# Reshaping a minibinder for an ABM domain-containing protein

The target is an ABM domain-containing protein from Actinomycetes.

Target sequence: MYVRTVYATGDPALLEDSLDALRGEAVELLSGQPGYRGYGLFANRRVGTLTMASWWDTPEHESASDNALADRRDTLLVPFAATVAVDRWEVAAANPGPAVENGGFRLVRFAFDPGTVDELVRGFEENSLPAMREVDGYVGSAMLIDRRRSIGAVGAIFADRGAFEASRGPQAAVRAAASRAAGTVVYGLEEFDVVLMDGPG

Starting binder: MKTKEEIKKEFEEFVEEAFKKVEKIFKGKKSKKLKAAKKMTLFALLFIPKIHKDGDEKEKEEAKEDIETLLKYAVEEVEED

The predicted pose of the binder on its target:
Amino acid sequence: MYVRTVYATGDPALLEDSLDALRGEAVELLSGQPGYRGYGLFANRRVGTLTMASWWDTPEHESASDNALADRRDTLLVPFAATVAVDRWEVAAANPGPAVENGGFRLVRFAFDPGTVDELVRGFEENSLPAMREVDGYVGSAMLIDRRRSIGAVGAIFADRGAFEASRGPQAAVRAAASRAAGTVVYGLEEFDVVLMDGPG
Amino acid sequence: MKTKEEIKKEFEEFVEEAFKKVEKIFKGKKSKKLKAAKKMTLFALLFIPKIHKDGDEKEKEEAKEDIETLLKYAVEEVEED
């Protein structure tokens, strides 16, 4: 499983202009591409950030979809986006979950030591994922890695706002301990509202 | 000078005491939010000691500090509800 993330920043006052198109037209365009597996649209309306995540069965299908759609995506983002960053990831481990409408999304970005990344992934898959399934209001999460750049991301989705907020402290403590043990450097932590999630039928 | 076994035993006792404290902090708390907070706290208490299982004295002291911070967050969550 492979993921493309598109992260954009801009004037929050302009964000809704892009969200309508990214909620509708973008889903139709992405789902028409070979190997499409899902889509998530996440926004922080107060700050003026968004993340588009799309899931693909192969790296070739992910790359082909980007070649086919990048110009149209850029056009749809123009009302809002002052900056755009595109990253491509391998899904190292995940708990998939159902689509939700009013959830919270927390995204952590980190740099890792290639010498410890396999232990980091194993710890997430064996310890974090099973425990998170026990939390009411949890939807799903994934660890994403880019081995060429030695960066990764962990995203977590909650359907319940209370659970999302209550997870901040415990996740901060886990993140601090994991960073020390694995030698990772967290360089980004952001929260978004879930605008839309879509998966293959 | 503490031996490697003494450090391990003291760490394990600290972790067991932390589990007891979590039960006390969340005792009788029934809200959906606090049930989630308790489960997230218990997850962290399983995870942090496990990733430092074979760590040296410095790593175990750092893990204790993380656990103390975790317990502080749990108390604050209960008091805010």

Every structure and binding outcome here is a computer prediction, not a laboratory measurement.

## Trial 1

Do the binder substitutions F47L and H52W leave binding intact? Yes, and predicted binding improves. The smaller L47 keeps the target's N127 and V174, exchanging A178 for S128. In a binder loop, W52 rests against target R180 and A181, whereas histidine only grazed the surface. Either could be responsible, and both enter the template, our best design so far.

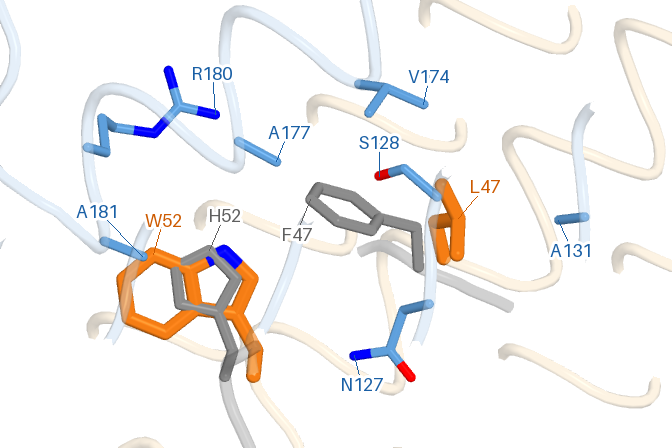
F47L and H52W near target N127, V174, R180 and A181, with old side chains gray, new ones orange and target residues blue. Only one of the repeated predictions is pictured each time, with dashes for its possible hydrogen bonds; the description keeps to bonds found in a majority of the models.

## Trial 2

What happens with I51M and K60S? Modelled binding improves, and both are kept. M51 meets target A177 and A178 as isoleucine did, position 60 makes no lasting contact, and binder W52 loses its new ones. Flexible methionine may fit better, but the contacts don't explain the gain.

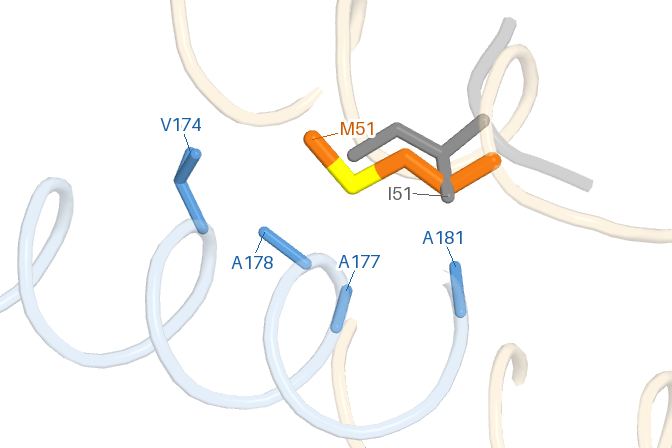
I51M beside target A177 and A178.

## Trial 3

Do K50R and E62K help or harm? They harm predicted binding greatly, so the template stands. R50 preserves the hydrogen bond to target N127. K62, however, replaces a salt bridge to target R180 with two neighboring positive charges, the likelier cause.

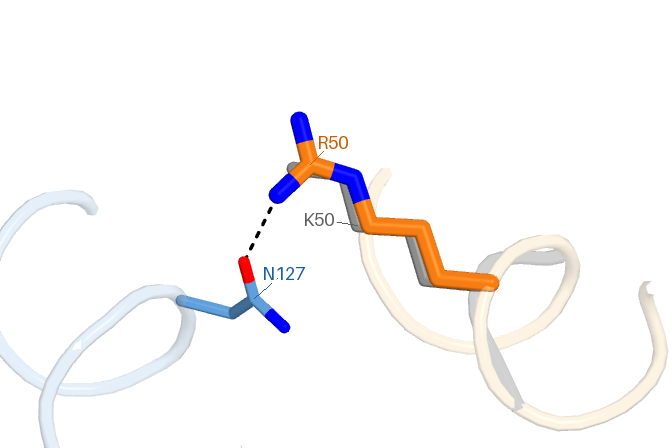
K50R beside target N127.

## Trial 4

Is the E65Q and E77F variant an improvement over the template? Yes, a predicted improvement, and both carry forward. Position 65 has no stable contact. E77 only brushed target A166, while F77 lies against both E165 and A166, plausibly adding packing and removing repulsion between glutamates. Binder F43 also shifts toward target E134 and V135.

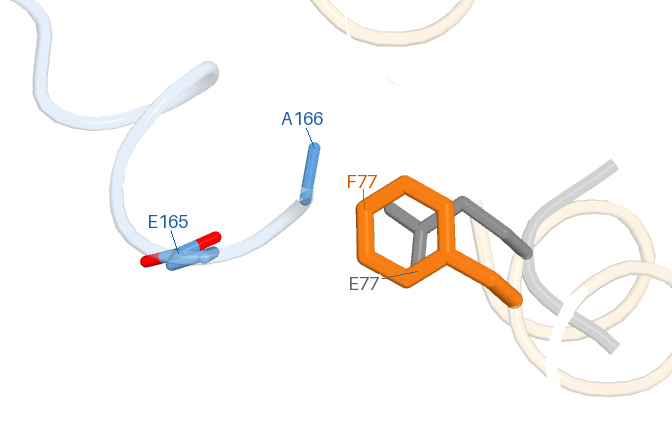
E77F beside target E165 and A166.

## Trial 5

Does Y73H leave binding intact? No, it impairs computed binding and is dropped. Both rings touch target G169, though binder F43 slips back toward target S128 and M132. Glycine leaves the helix backbone exposed, and the smaller, more polar histidine may cover it less well.

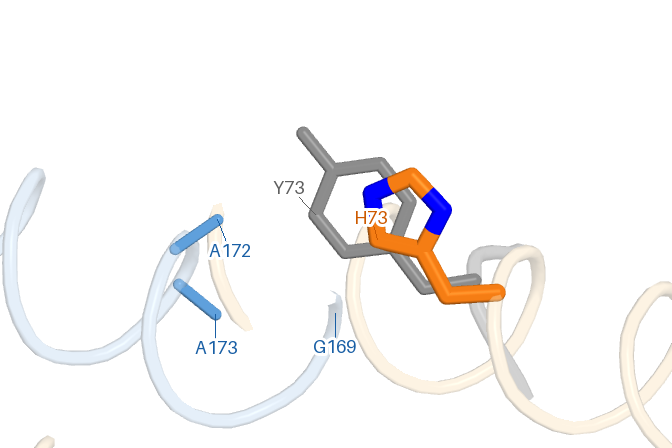
Y73H near target G169, A172 and A173.

## Trial 6

What happens if we choose Y73F instead? Predicted binding is roughly unchanged, and the template keeps tyrosine. Phenylalanine still covers target G169, suggesting that the six-membered ring matters more than its hydroxyl.

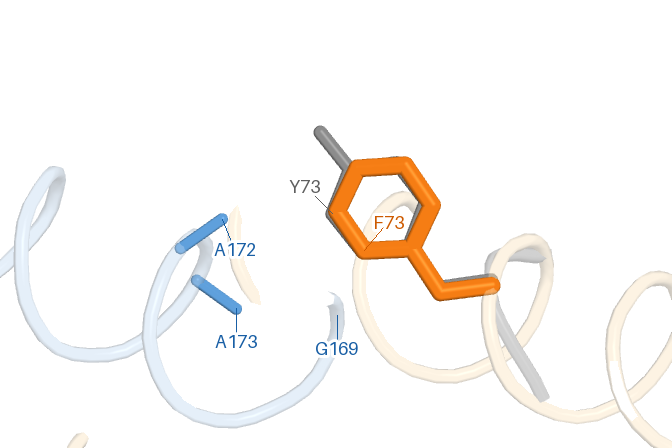
Y73F near target G169, A172 and A173.

## Trial 7

Are K27E and M51V helpful or harmful? Harmful, in the prediction, so neither stays. Loop position 27 has no settled target contact either way. V51 retains target A177 and A178 and adds A181, so lost contacts are no explanation. Valine's poorer fit to a helix, or the charge reversal, might be.

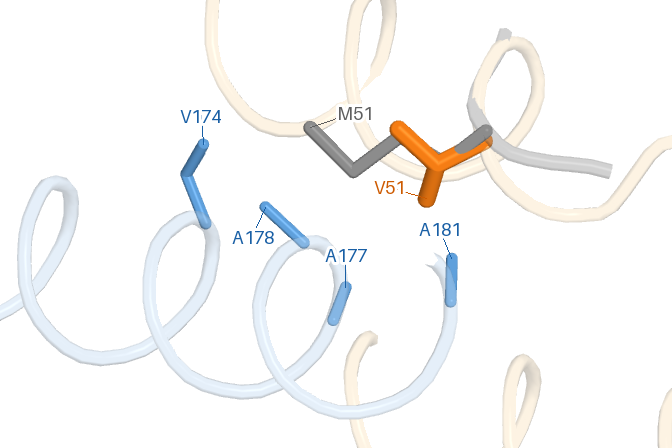
M51V near target A177, A178 and A181.

## Trial 8

Do A44E and D66E improve on the template? No, they are a large predicted step backward, and the binder cannot be placed reliably. In the template, A44 sits against target P170, and D66 forms a salt bridge with target R180. Glutamate could crowd a charge into the first site or overreach at the second.

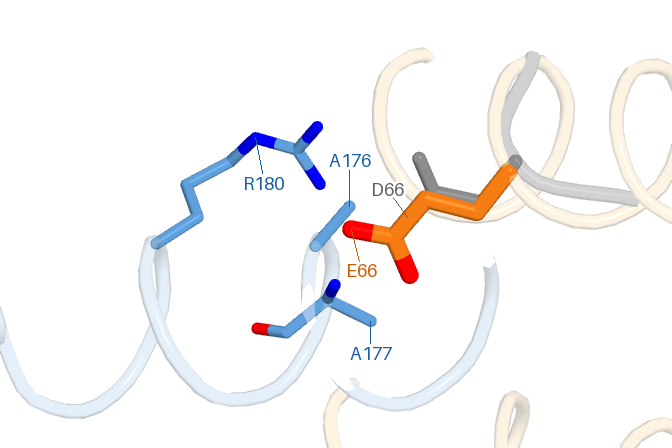
D66E laid onto the template's pose, near target A176, A177 and R180.

## Trial 9

Does binding survive Y73F and F77N intact? No, it is predicted to suffer badly. F73 still meets target G169, but N77 keeps only A166, losing E165. Since Y73F alone was neutral, F77N is implicated: a small polar amide probably cannot replace the ring's broad surface.

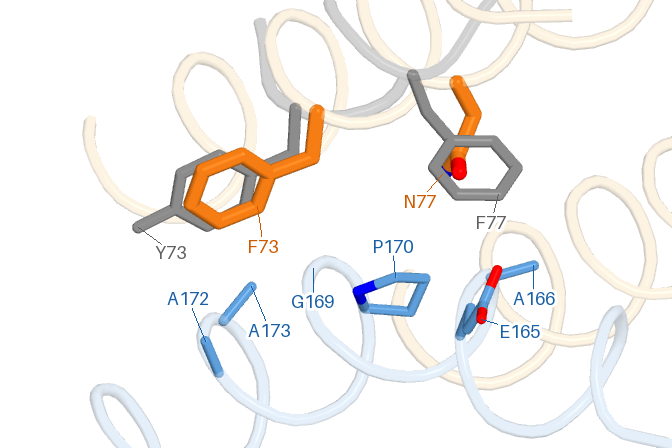
Y73F and F77N near target E165, A166 and G169.

## Trial 10

What does D81N do to binding? The prediction improves, and N81 joins the template. Neither version of this last residue holds a target contact, although binder I48 gains one with target V174. Removing a negative charge at a helix's C-terminal end may help indirectly.

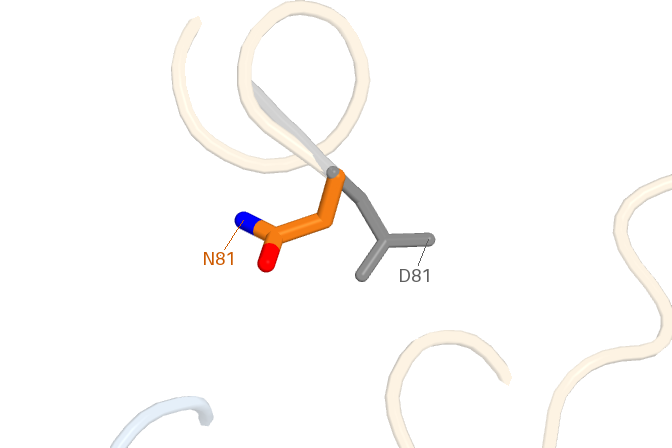
D81N, with no target residue near enough to draw.

## Trial 11

Plainly, do E62Q and L70F help or harm? They do considerable harm to modelled binding. Q62 still touches target R180 but lacks a complementary charge. L70 spanned target P170 and A173; F70 keeps only A173, and binder Y73 leaves target G169. Lost charge, excess bulk or both could be to blame.

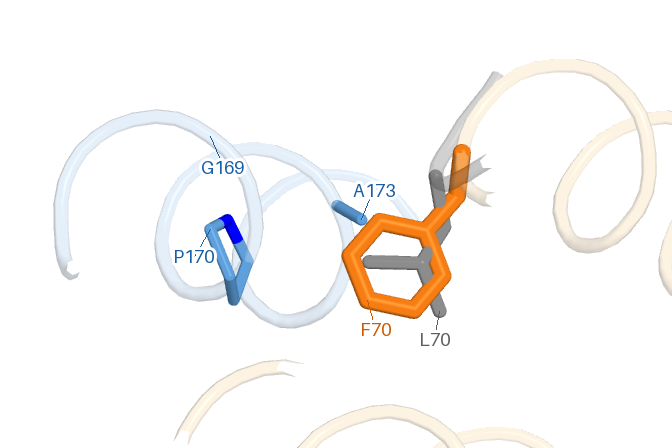
L70F near target G169, P170 and A173.

## Trial 12

Is the M51W and E62N variant better than the template? No, it is a predicted step backward. Tryptophan adds target L120, G123 and A181 to methionine's contacts, while N62 stays against target R180 without a charge. Losing that attraction may outweigh the extra packing, or the large ring may fit awkwardly.

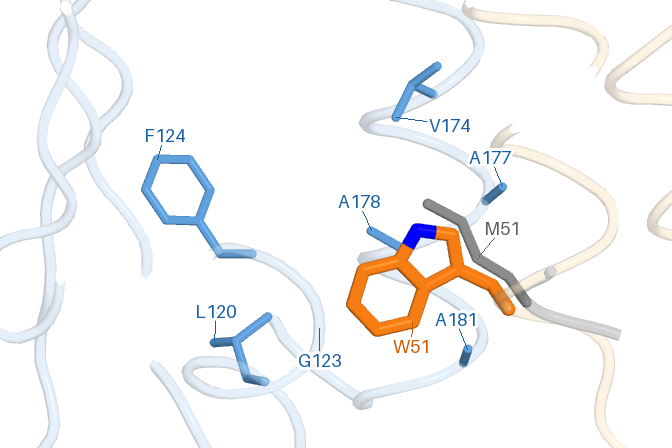
M51W near target L120, G123, A177, A178 and A181.

## Trial 13

Do F43P and Y73W preserve binding? No, expected binding falls sharply, with no dependable bound arrangement. Binder F43 had covered target A131, E134 and V135, and Y73 had covered G169. Proline removes the aromatic ring and probably disrupts the binder's second helix, so we cannot judge tryptophan separately.

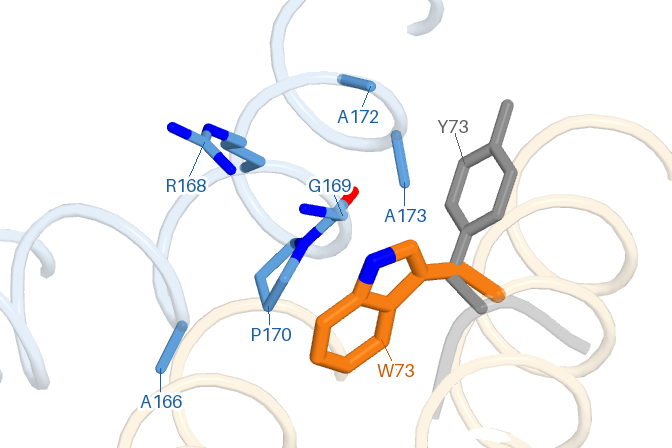
Y73W near target G169, P170 and A173.

## Trial 14

What happens if we go with M40V and D66Q? Computed binding gets much weaker. The shorter V40 retains target V135, S167 and P170 but no longer reaches M132. Q66 touches target A176 and A177 but gives up aspartate's salt bridge to R180. Either loss could matter.

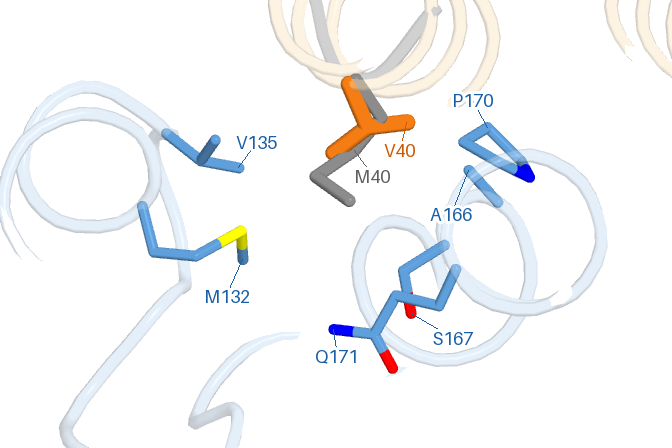
M40V near target M132, V135, S167 and P170.

## Trial 15

Do A44Y and L70I help or hurt? They hurt predicted binding severely. I70 keeps leucine's contacts with target P170 and A173. Y44 extends beyond target P170 to S167, V174 and Q171, hydrogen-bonding to the last. Meanwhile, binder M40 trades target M132 and P170 for F158 and A163, suggesting that tyrosine displaces a useful neighbor.

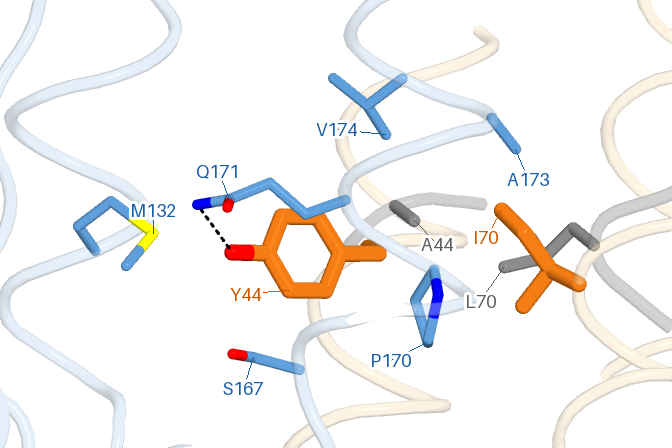
A44Y and L70I near target S167, P170, Q171 and A173.

## Trial 16

Is the L47F and T69N variant an improvement? Yes, predicted binding improves, and both are kept. The restored F47 holds target N127 and S128 and exchanges V174 for A131, while position 69 makes no persistent contact. Binder K50 gains a hydrogen bond to target N127, and binder K32 a salt bridge to target D136. Both directions of the swap at 47 have accompanied gains, but never alone, so neither residue is shown to be superior.

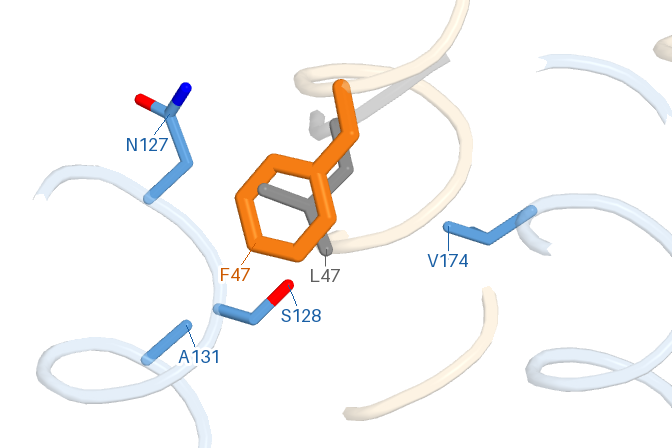
L47F near target N127, S128, A131 and V174.

## The resulting design

Trial 16 gives the best design, predicted to bind far better than the start. It carries I51M, H52W, K60S, E65Q, T69N, E77F and D81N.

Final binder: MKTKEEIKKEFEEFVEEAFKKVEKIFKGKKSKKLKAAKKMTLFALLFIPKMWKDGDEKESEEAKQDIENLLKYAVEFVEEN

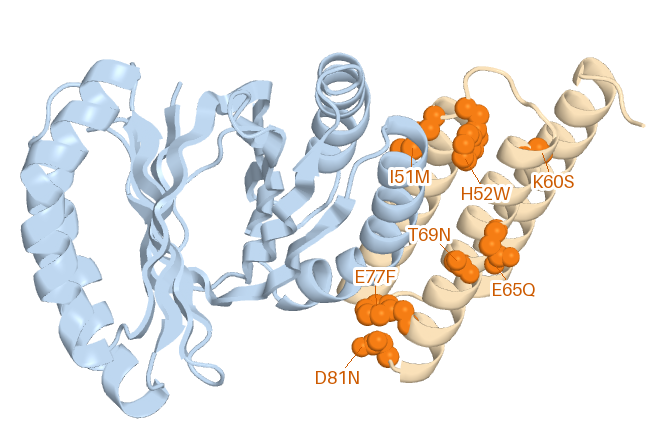
The final complex, with the target pale blue, the binder pale orange and side chains changed from the start as orange spheres.

## What does this target want?

The predictions favor nonpolar side chains fitted to the target's alanine-rich helical surface. On the binder's second helix, that means a long M40 reaching target M132, an aromatic F43, a small A44 against target P170, phenylalanine or leucine at 47, and methionine at 51. On the third, they favor leucine at 70, tyrosine or phenylalanine at 73 over target G169, and phenylalanine at 77 against target E165 and A166.

Around this core, they favor complementary charges: binder E62 and D66 facing target R180, and binder K32 and K33, never varied, facing target D136, D160 and E165.

They discourage histidine at 73 and asparagine at 77. Less certainly, because these came in pairs, they discourage shortening 40, proline at 43, bulk or charge at 44, a ring at 70, and removing either acid beside target R180. Extra contacts alone do not ensure better predicted binding.